# Minibinder design review: a DUF4262 domain-containing protein

The target was a DUF4262 domain-containing protein from Micrococcaceae.

Target sequence: MCLQCDGWSAAEVERHINNLIEQHGWAFQYVEDPNPRRRFGYTMGLTKRGEPEFLVRGLDMADTNKMFSGFVSAVLDRREHFDNGHTANWVDGRLLYFSTMRGATKYALGAYARYGHGTRVLEIHFMDREVPPVTPALRFNPVSTPAGYGPAAARKRWEQEA

Starting binder: MKLPVELEFKNGEIRRYTAELEDEDLKRLRKAVKEWYGDIPDEDAYNIVEFMVIKYIQKMASKFSNIIKKVTVGGFSLDFDKLR

Folding the sequences together gives this model.
Amino acid sequence: MCLQCDGWSAAEVERHINNLIEQHGWAFQYVEDPNPRRRFGYTMGLTKRGEPEFLVRGLDMADTNKMFSGFVSAVLDRREHFDNGHTANWVDGRLLYFSTMRGATKYALGAYARYGHGTRVLEIHFMDREVPPVTPALRFNPVSTPAGYGPAAARKRWEQEA
Amino acid sequence: MKLPVELEFKNGEIRRYTAELEDEDLKRLRKAVKEWYGDIPDEDAYNIVEFMVIKYIQKMASKFSNIIKKVTVGGFSLDFDKLR
């Protein structure tokens, strides 16, 4: 919903968001862009409960709302906690996972305006999210380990193939 | 870019690695990300490359899910027994 497109002042939008947070415990902002990959949404209000805000990219407004409503209900109604490295399933079975978003201050502007540097933002990723079709060239360097670790043959095959 | 990788095997053994992406490859991947998303902040492009690397490592580990129980990359864990 774009209230500023309907002629609302910034102050009127801010008051509306504050009312939603007071009434429901949360609100979200959706940011349109001509490039669908750059569209995103983020939540506000969860920081007051000591929980991270959520951010998701590449969905339309309706799907963003549906996703946030589900995870926010888990947080606010069921007292669940999400953190960096957690996973979940979307309603269609696709795997999701959550990562701490570096540089979220460039995106979750309304959350940072309200809660400052205490704001944590978890980006929600689809595991099968479209990404540039390039393959990383990785080297895997073993961390020093004590002698006597288990069967070396299995470890060597992983290291050679990785 | 360097990411810690921990493999937990089904027999209980744990192996740790540092996954390294050379600076030149990081630059190549960030450029591809910026072409894909348009002009975005460099820090965001770095985050997306990190996601790509995490995703790639977890996919590679899944090919060995008969002997690997769980892979953790940069704090992101995927437990192959819990995906079923």
């Amino acid at each position: 919903m774009c209230l500023q497109c309907d002629g609302w002042s910034a102050a009127e939008v801010e008051r509306h968001i504050n009312n939603l947070i007071e009434q429901h415990g949360w609100a979200f902002q959706y940011v349109e862009d001509p490039n669908p990959r750059r569209r995103f949404g983020y939540t506000m209000g969860l920081t007051k409960r000591g929980e991270p805000e959520f951010l998701v990219r590449g969905l339309d407004m309706a799907d963003t709302n549906k996703m946030f409503s589900g995870f926010v209900s888990a947080v606010l109604d069921r007292r669940e906690h999400f953190d960096n490295g957690h996973t979940a399933n979307w309603v269609d079975g696709r795997l999701l996972y959550f990562s701490t978003m570096r540089g979220a201050t460039k995106y979750a502007l309304g959350a940072y305006a309200r809660y400052g540097h205490g704001t944590r933002v978890l980006e929600i990723h689809f595991m099968d999210r479209e990404v540039p079709p390039v393959t990383p060239a990785l080297r895997f360097n073993p961390v020093s380990t004590p002698a006597g670790y288990g069967p070396a043959a299995a470890r060597k095959r992983w290291e050679q193939e990785a | 870019m360097k990411l810690p990788v921990e493999l937990e095997f089904k027999n209980g053994e744990i192996r740790r690695y540092t996954a390294e992406l050379e600076d030149e490859d990081l630059k190549r991947l960030r450029k591809a990300v910026k072409e894909w998303y348009g002009d975005i902040p460099d820090e965001d492009a770095y985050n997306i490359v990190e996601f790509m690397v995490i995703k790639y490592i977890q996919k590679m580990a899944s090919k060995f899910s008969n002997i690997i129980k769980k892979v953790t990359v940069g704090g992101f864990s995927l437990d192959f027994d819990k995906l079923r």

All structures and binding outcomes here were predicted computationally, and none was measured.

## Trial 1: F51M and Y56H

With F51M and Y56H, both in helix 2, the design ranked far higher than the start and became the current lead. F51 had touched target Y97, H125, R129 and V131, whereas the flexible methionine lay against target S99 and H125. H56 kept target P136 but gave up T135 and L138. Binder Q58 gained a hydrogen bond to target Y97. Smaller side chains may have let the helix settle better, though neither mutation could be credited alone.

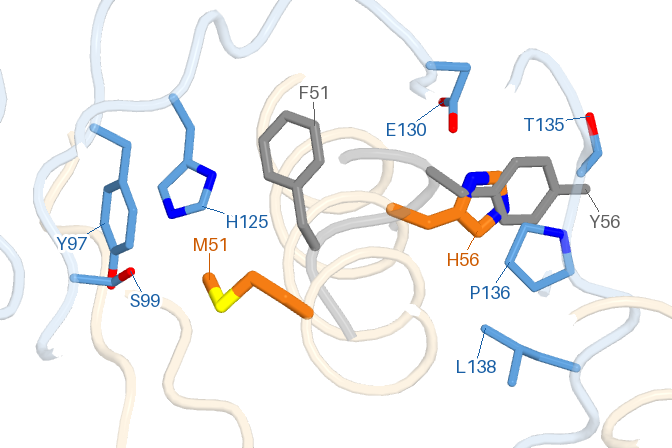
F51M and Y56H, with old side chains in gray, new ones in orange and target residues, including Y97, H125 and P136, in blue. Only one of the repeated predictions is pictured each time, with dashes for its possible hydrogen bonds; the text follows the consensus of the predictions, so the two can differ.

## Trial 2: H56L and F64S

H56L with F64S ranked far lower than the current lead. In helix 2, L56 reached target L138 as well as P136. F64 had rested against target R157, W158 and E161, while serine offered only a hydrogen bond to R157. Losing that aromatic cover was a plausible cost.

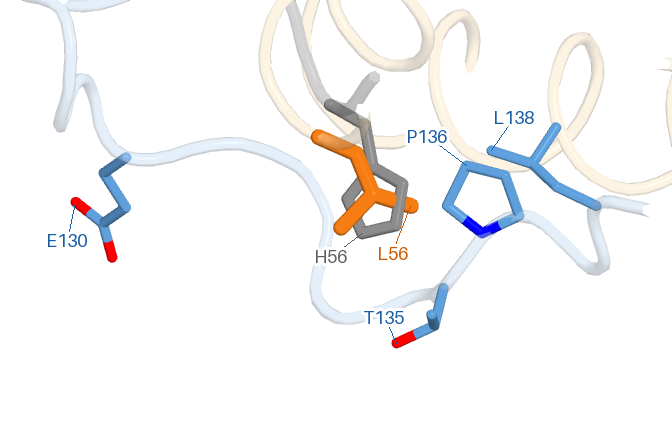
H56L beside target T135, P136 and L138.

## Trial 3: Y37W and I48K

Combining Y37W and I48K also ranked far lower. In helix 1, W37 stayed against target R37 and added P132. In helix 2, I48 had leaned on target R57; lysine formed a salt bridge with target E123 but brought positive charge close to that arginine. The repulsion may have outweighed the new pairing.

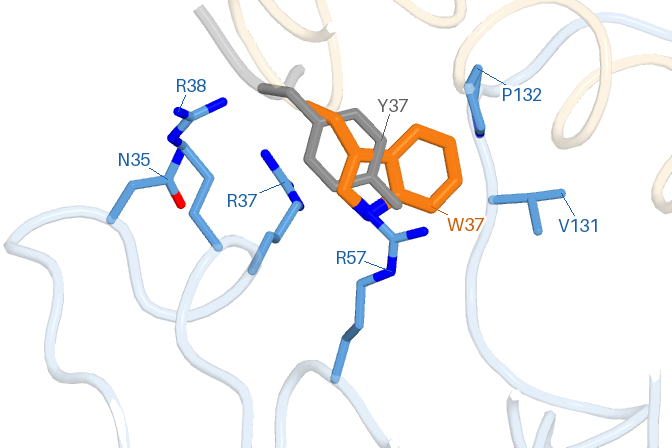
Y37W near target R37, R38 and P132.

## Trial 4: L7V and K55R

The design carrying L7V and K55R ranked lower. V7, in strand 1, still touched target W158, but binder Y17 and M60 lost contact with that ring while I68 gained it. In helix 2, R55 stayed against target H125 and M127 without lysine's hydrogen bond to the F126 backbone. Either rearrangement could have contributed.

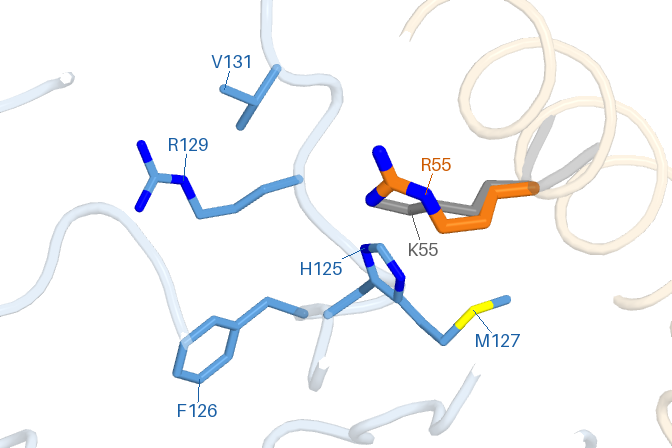
K55R with target H125, F126 and M127.

## Trial 5: A19G and L78H

A19G plus L78H ranked far lower. Removing the methyl group from A19, in strand 2, left little contact with target F140, and glycine generally destabilizes strands. In strand 4, H78 lost leucine's contact with target Y97 and only grazed G85. Both mutations thinned nonpolar packing, a likely reason for the drop.

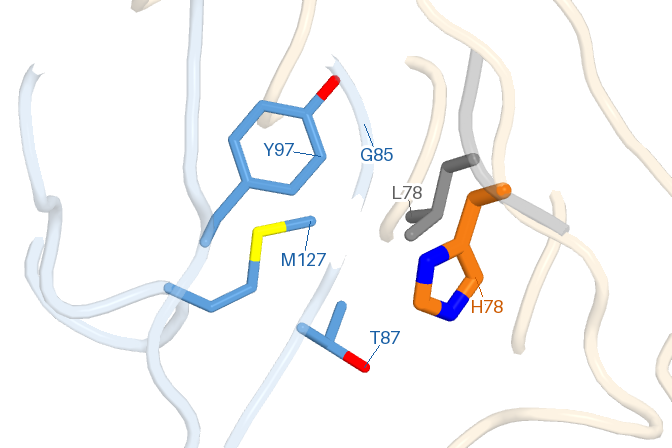
L78H near target G85, T87 and Y97.

## Trial 6: D44F and R84Q

D44F and R84Q together ranked far lower. D44, in helix 2, had formed a salt bridge with target K106 and a hydrogen bond with Y107. Phenylalanine traded these for packing against target R57, M101 and Y107, probably a poor exchange in a positively charged patch. In a binder loop, R84 had only brushed the target, and Q84 made no consistent contact.

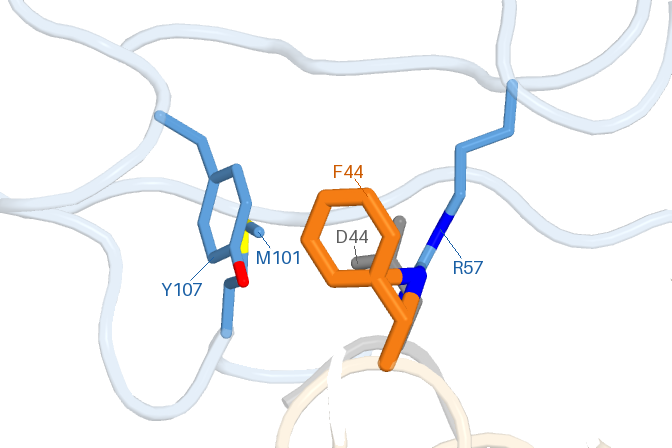
D44F among target R57, M101 and Y107, with the old binder superimposed on the new pose.

## Trial 7: M52N and V53L

The helix 2 pair M52N and V53L ranked lower. N52 exchanged packing against target P132 for a hydrogen bond to the V131 backbone, while L53 kept valine's partners, target P136 and L138. Binder R28 and A32 lost their respective contacts with target T135 and V134, so the cost may have arisen in helix 1.

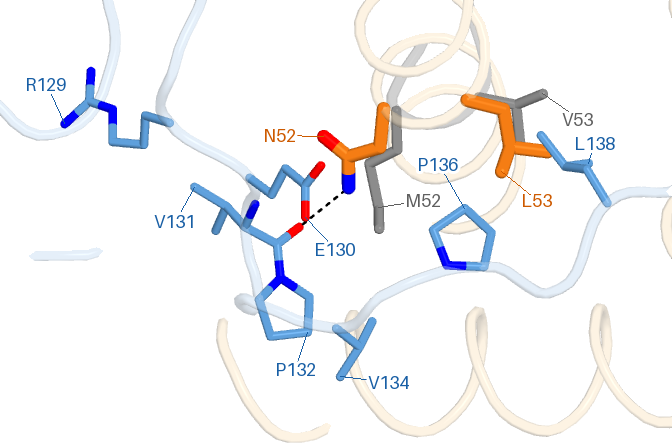
M52N and V53L along target V131, P132, P136 and L138.

## Trial 8: A19I and W36E

With A19I and W36E, the design ranked far lower. Its placement on the target could not be predicted reliably, leaving the new contacts unknown. Previously, binder A19 had sat against target F140, and W36 in helix 1 had covered target R37, V131, P132 and P133. Isoleucine may have crowded the first site, or glutamate may have suited the largely nonpolar second site poorly.

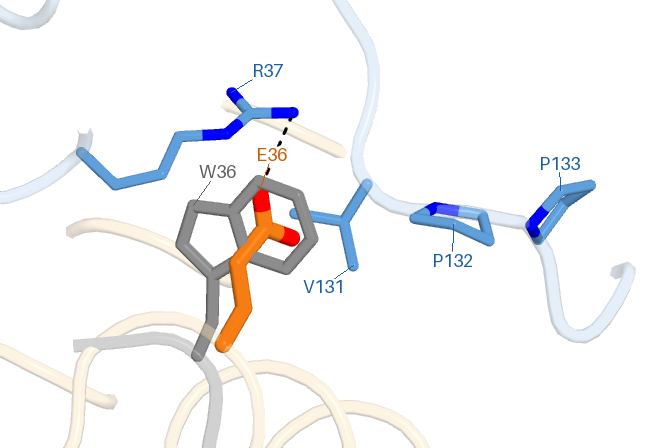
W36E with target R37, V131, P132 and P133.

## Trial 9: M52Q and Q58H

M52Q and Q58H, both in helix 2, left the ranking about level and were not carried forward. Q52 replaced methionine's packing against target P132 with an E130 contact and hydrogen bonds to the target backbone at V131, P132 and V134. H58 preserved glutamine's packing and hydrogen bond with target Y97. The added bonds may only have repaid the cost of removing polar groups from water.

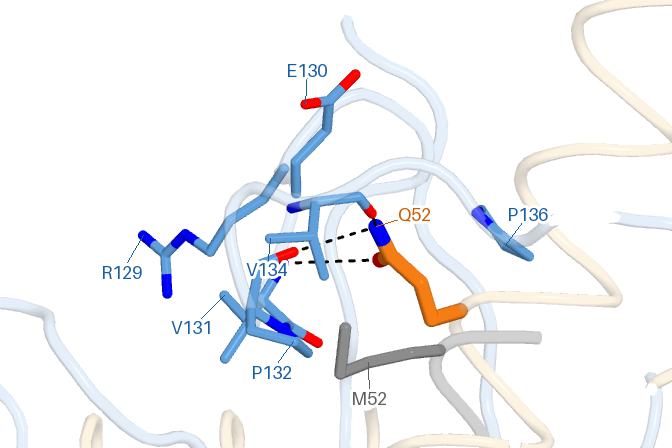
M52Q beside target E130, V131, P132 and V134.

## Trial 10: L29M and Q58H

Pairing L29M with Q58H ranked higher, and both mutations entered the current lead. Neither changed partners: M29, in helix 1, lay against target V134 and P136, and H58 engaged target Y97. Elsewhere, binder A32, W36 and P41 gained contacts with target P132, E130 and Y107, respectively, suggesting a better overall fit. Comparison with trial 9 hinted at a role for M29, but M52Q could have masked a benefit of H58 there.

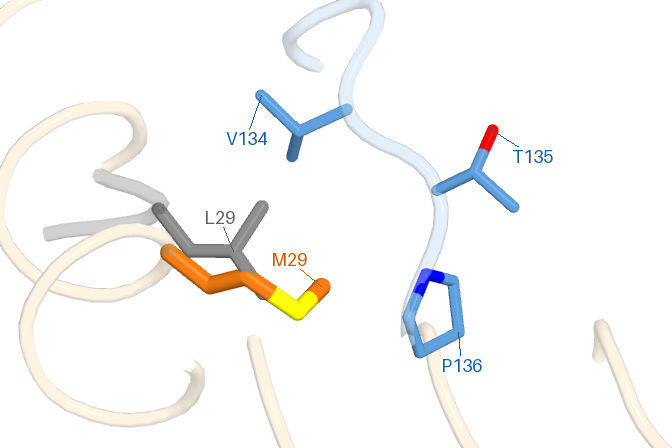
L29M next to target V134, T135 and P136.

## Trial 11: L7R and E20V

Against the updated lead, L7R with E20V ranked lower. R7 gave up leucine's contact with target W158, and binder Y17 and I57 also lost that ring. In strand 2, V20 kept the backbone pairing with target R139 and packed against it, but lost glutamate's hydrogen bond to target N141. That loss or the disturbed hydrophobic cluster could have been responsible.

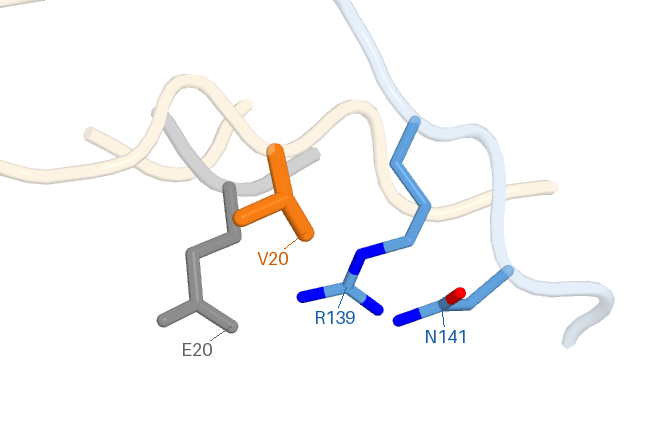
E20V opposite target R139 and N141.

## Trial 12: T18D and K55R

A lower ranking followed T18D and K55R. D18, in strand 2, retained the backbone pairing with target N141, although aspartate generally suits strands less well than threonine. R55 kept the bond to the target F126 backbone this time but lost the one to H125. In both of its trials, arginine thus lacked a bond that lysine made, suggesting a poorer geometric fit.

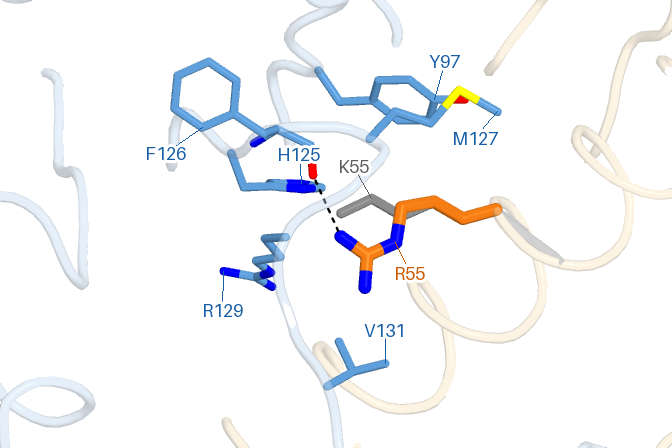
K55R among target Y97, H125, F126 and M127.

## Trial 13: R15D and K59N

R15D combined with K59N ranked far lower. In strand 2, D15 turned a like-charge approach to target R155 into a salt bridge, which looked favorable. In helix 2, however, N59 scarcely reached target M127, where lysine had rested. Binder A32, P41 and E43 also lost contacts. These scattered losses did not clearly explain so large a drop.

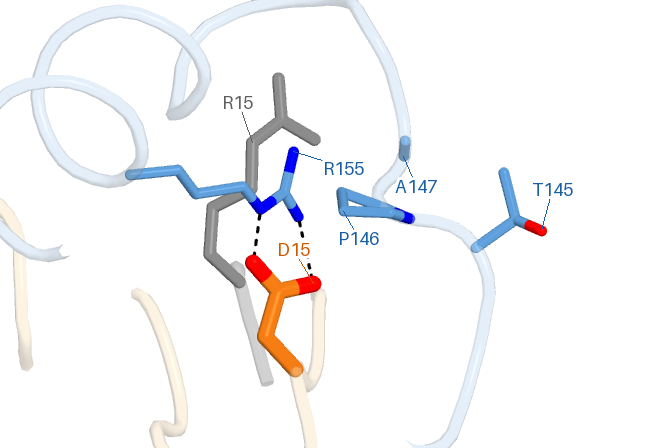
R15D near target P146 and R155.

## Trial 14: T18Y and H58L

The T18Y and H58L variant ranked far lower. Y18 held the backbone pairing with target N141 and added contact with V143. L58 lost both the packing and the hydrogen bond with target Y97, and binder K55 lost its bond to target H125. Glutamine and histidine had both engaged Y97, so a polar side chain at binder position 58 probably mattered, though T18Y could have shared the blame.

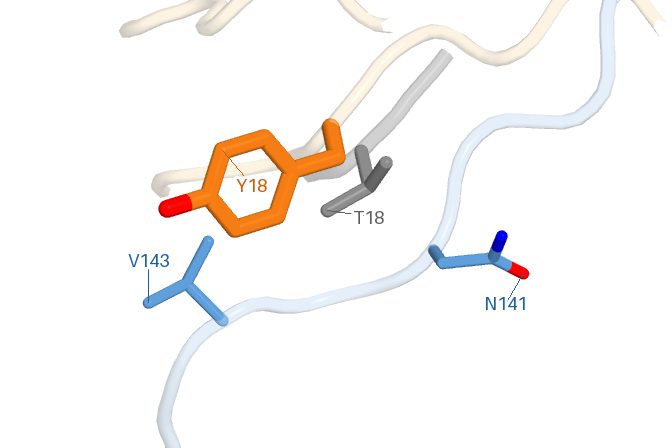
T18Y beside target N141 and V143.

## Trial 15: T18R and P41S

Introducing T18R and P41S sent the ranking far lower. R18 paired with the target N141 backbone as before. Binder P41, in the loop between the helices, had lain against target K106 and Y107, while serine only skimmed K106. Binder E43 and M51 also lost packing, so proline's rigidity may have helped position helix 2.

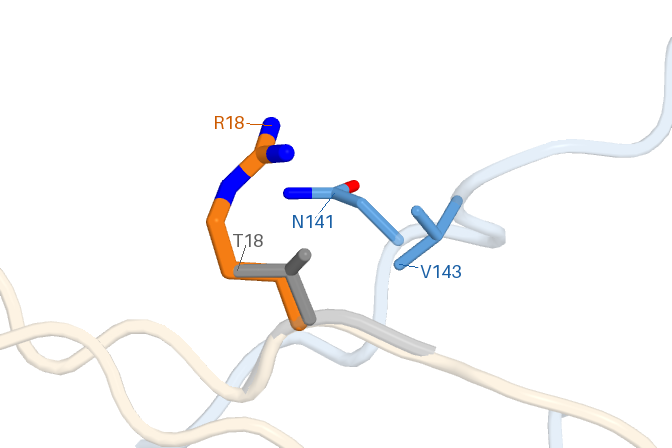
T18R with target N141 and V143.

## Trial 16: T18N and K55Q

T18N with K55Q ranked lower. N18 preserved the pairing with target N141. Q55 removed a like-charge approach to target R129 and kept the H125 hydrogen bond, but its backbone partner shifted from target F126 to M127. Binder K59 lost target M127, and binder A32 and V33 lost target P132, perhaps outweighing any relief of repulsion.

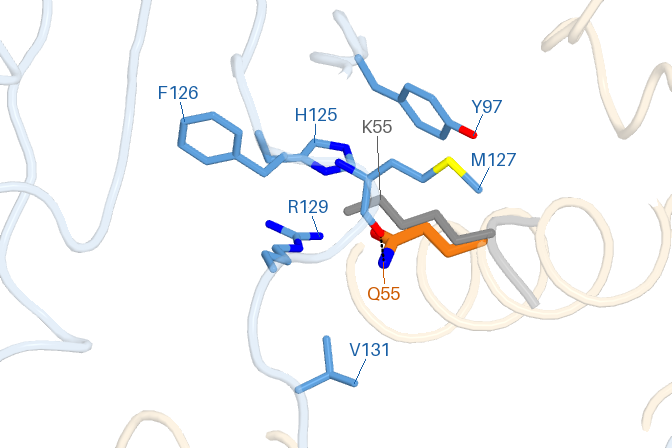
K55Q near target H125, F126, M127 and R129.

## Trial 17: W36Y and H56F

W36Y and H56F produced a design that ranked far lower. The smaller Y36 kept target R37, V131 and P132 but no longer reached E130 or P133. F56 added target T135 and L138 to P136, recreating the starting tyrosine's contacts. Reduced coverage at binder position 36, renewed bulk at 56, or both may have hurt.

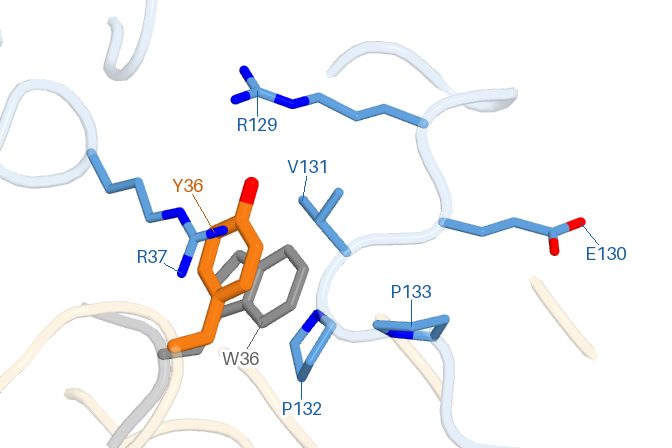
W36Y beside target R37, E130, V131, P132 and P133.

## The final design

The design from trial 10 was the best overall and ranked far higher than the start, with a confidently predicted interface. It carried L29M, F51M, Y56H and Q58H.

Final binder: MKLPVELEFKNGEIRRYTAELEDEDLKRMRKAVKEWYGDIPDEDAYNIVEMMVIKHIHKMASKFSNIIKKVTVGGFSLDFDKLR

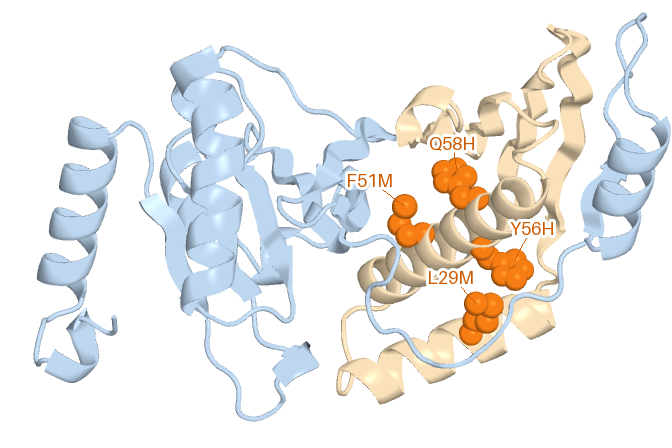
The final complex, with the target in pale blue, the binder in pale orange and side chains that differ from the start as orange spheres.

## What this target wants from a binder

The predictions favored a binder that combined strand pairing, nonpolar packing and a few well-placed polar groups. Because mutations came in pairs, preferences at single positions remain inferences.

Binder R16, T18 and E20 paired with the target backbone at V143, N141 and R139. Threonine was the safest choice at 18: every replacement kept the pairing yet belonged to a lower-ranked design. Nearby, target F140 and W158 were covered by hydrophobic side chains, including binder L7, Y17, I57, M60 and the small A19, with F64 alongside.

The proline-rich target loop from V131 to L138 favored a broad tryptophan at binder position 36 and nonpolar residues at 29, 52 and 53, although glutamine appeared tolerable at 52. At 56, designs with histidine outranked those with tyrosine, leucine or phenylalanine, despite histidine touching less of the loop.

Around target Y97, H125 and M127, the favored binder had a flexible M51, lysines at 55 and 59, a hydrogen-bonding residue at 58, and hydrophobic F76 and L78. Acidic binder D44 and E50 met target R57 and R102, while binder P41 rested against target Y107.

The predictions argued against stripping aromatic cover from binder positions 36 and 64, placing positive charge at 7 or 48, and making 44 or 58 hydrophobic. They also gave little support to adding a salt bridge or hydrogen bond when established packing was lost in the same design.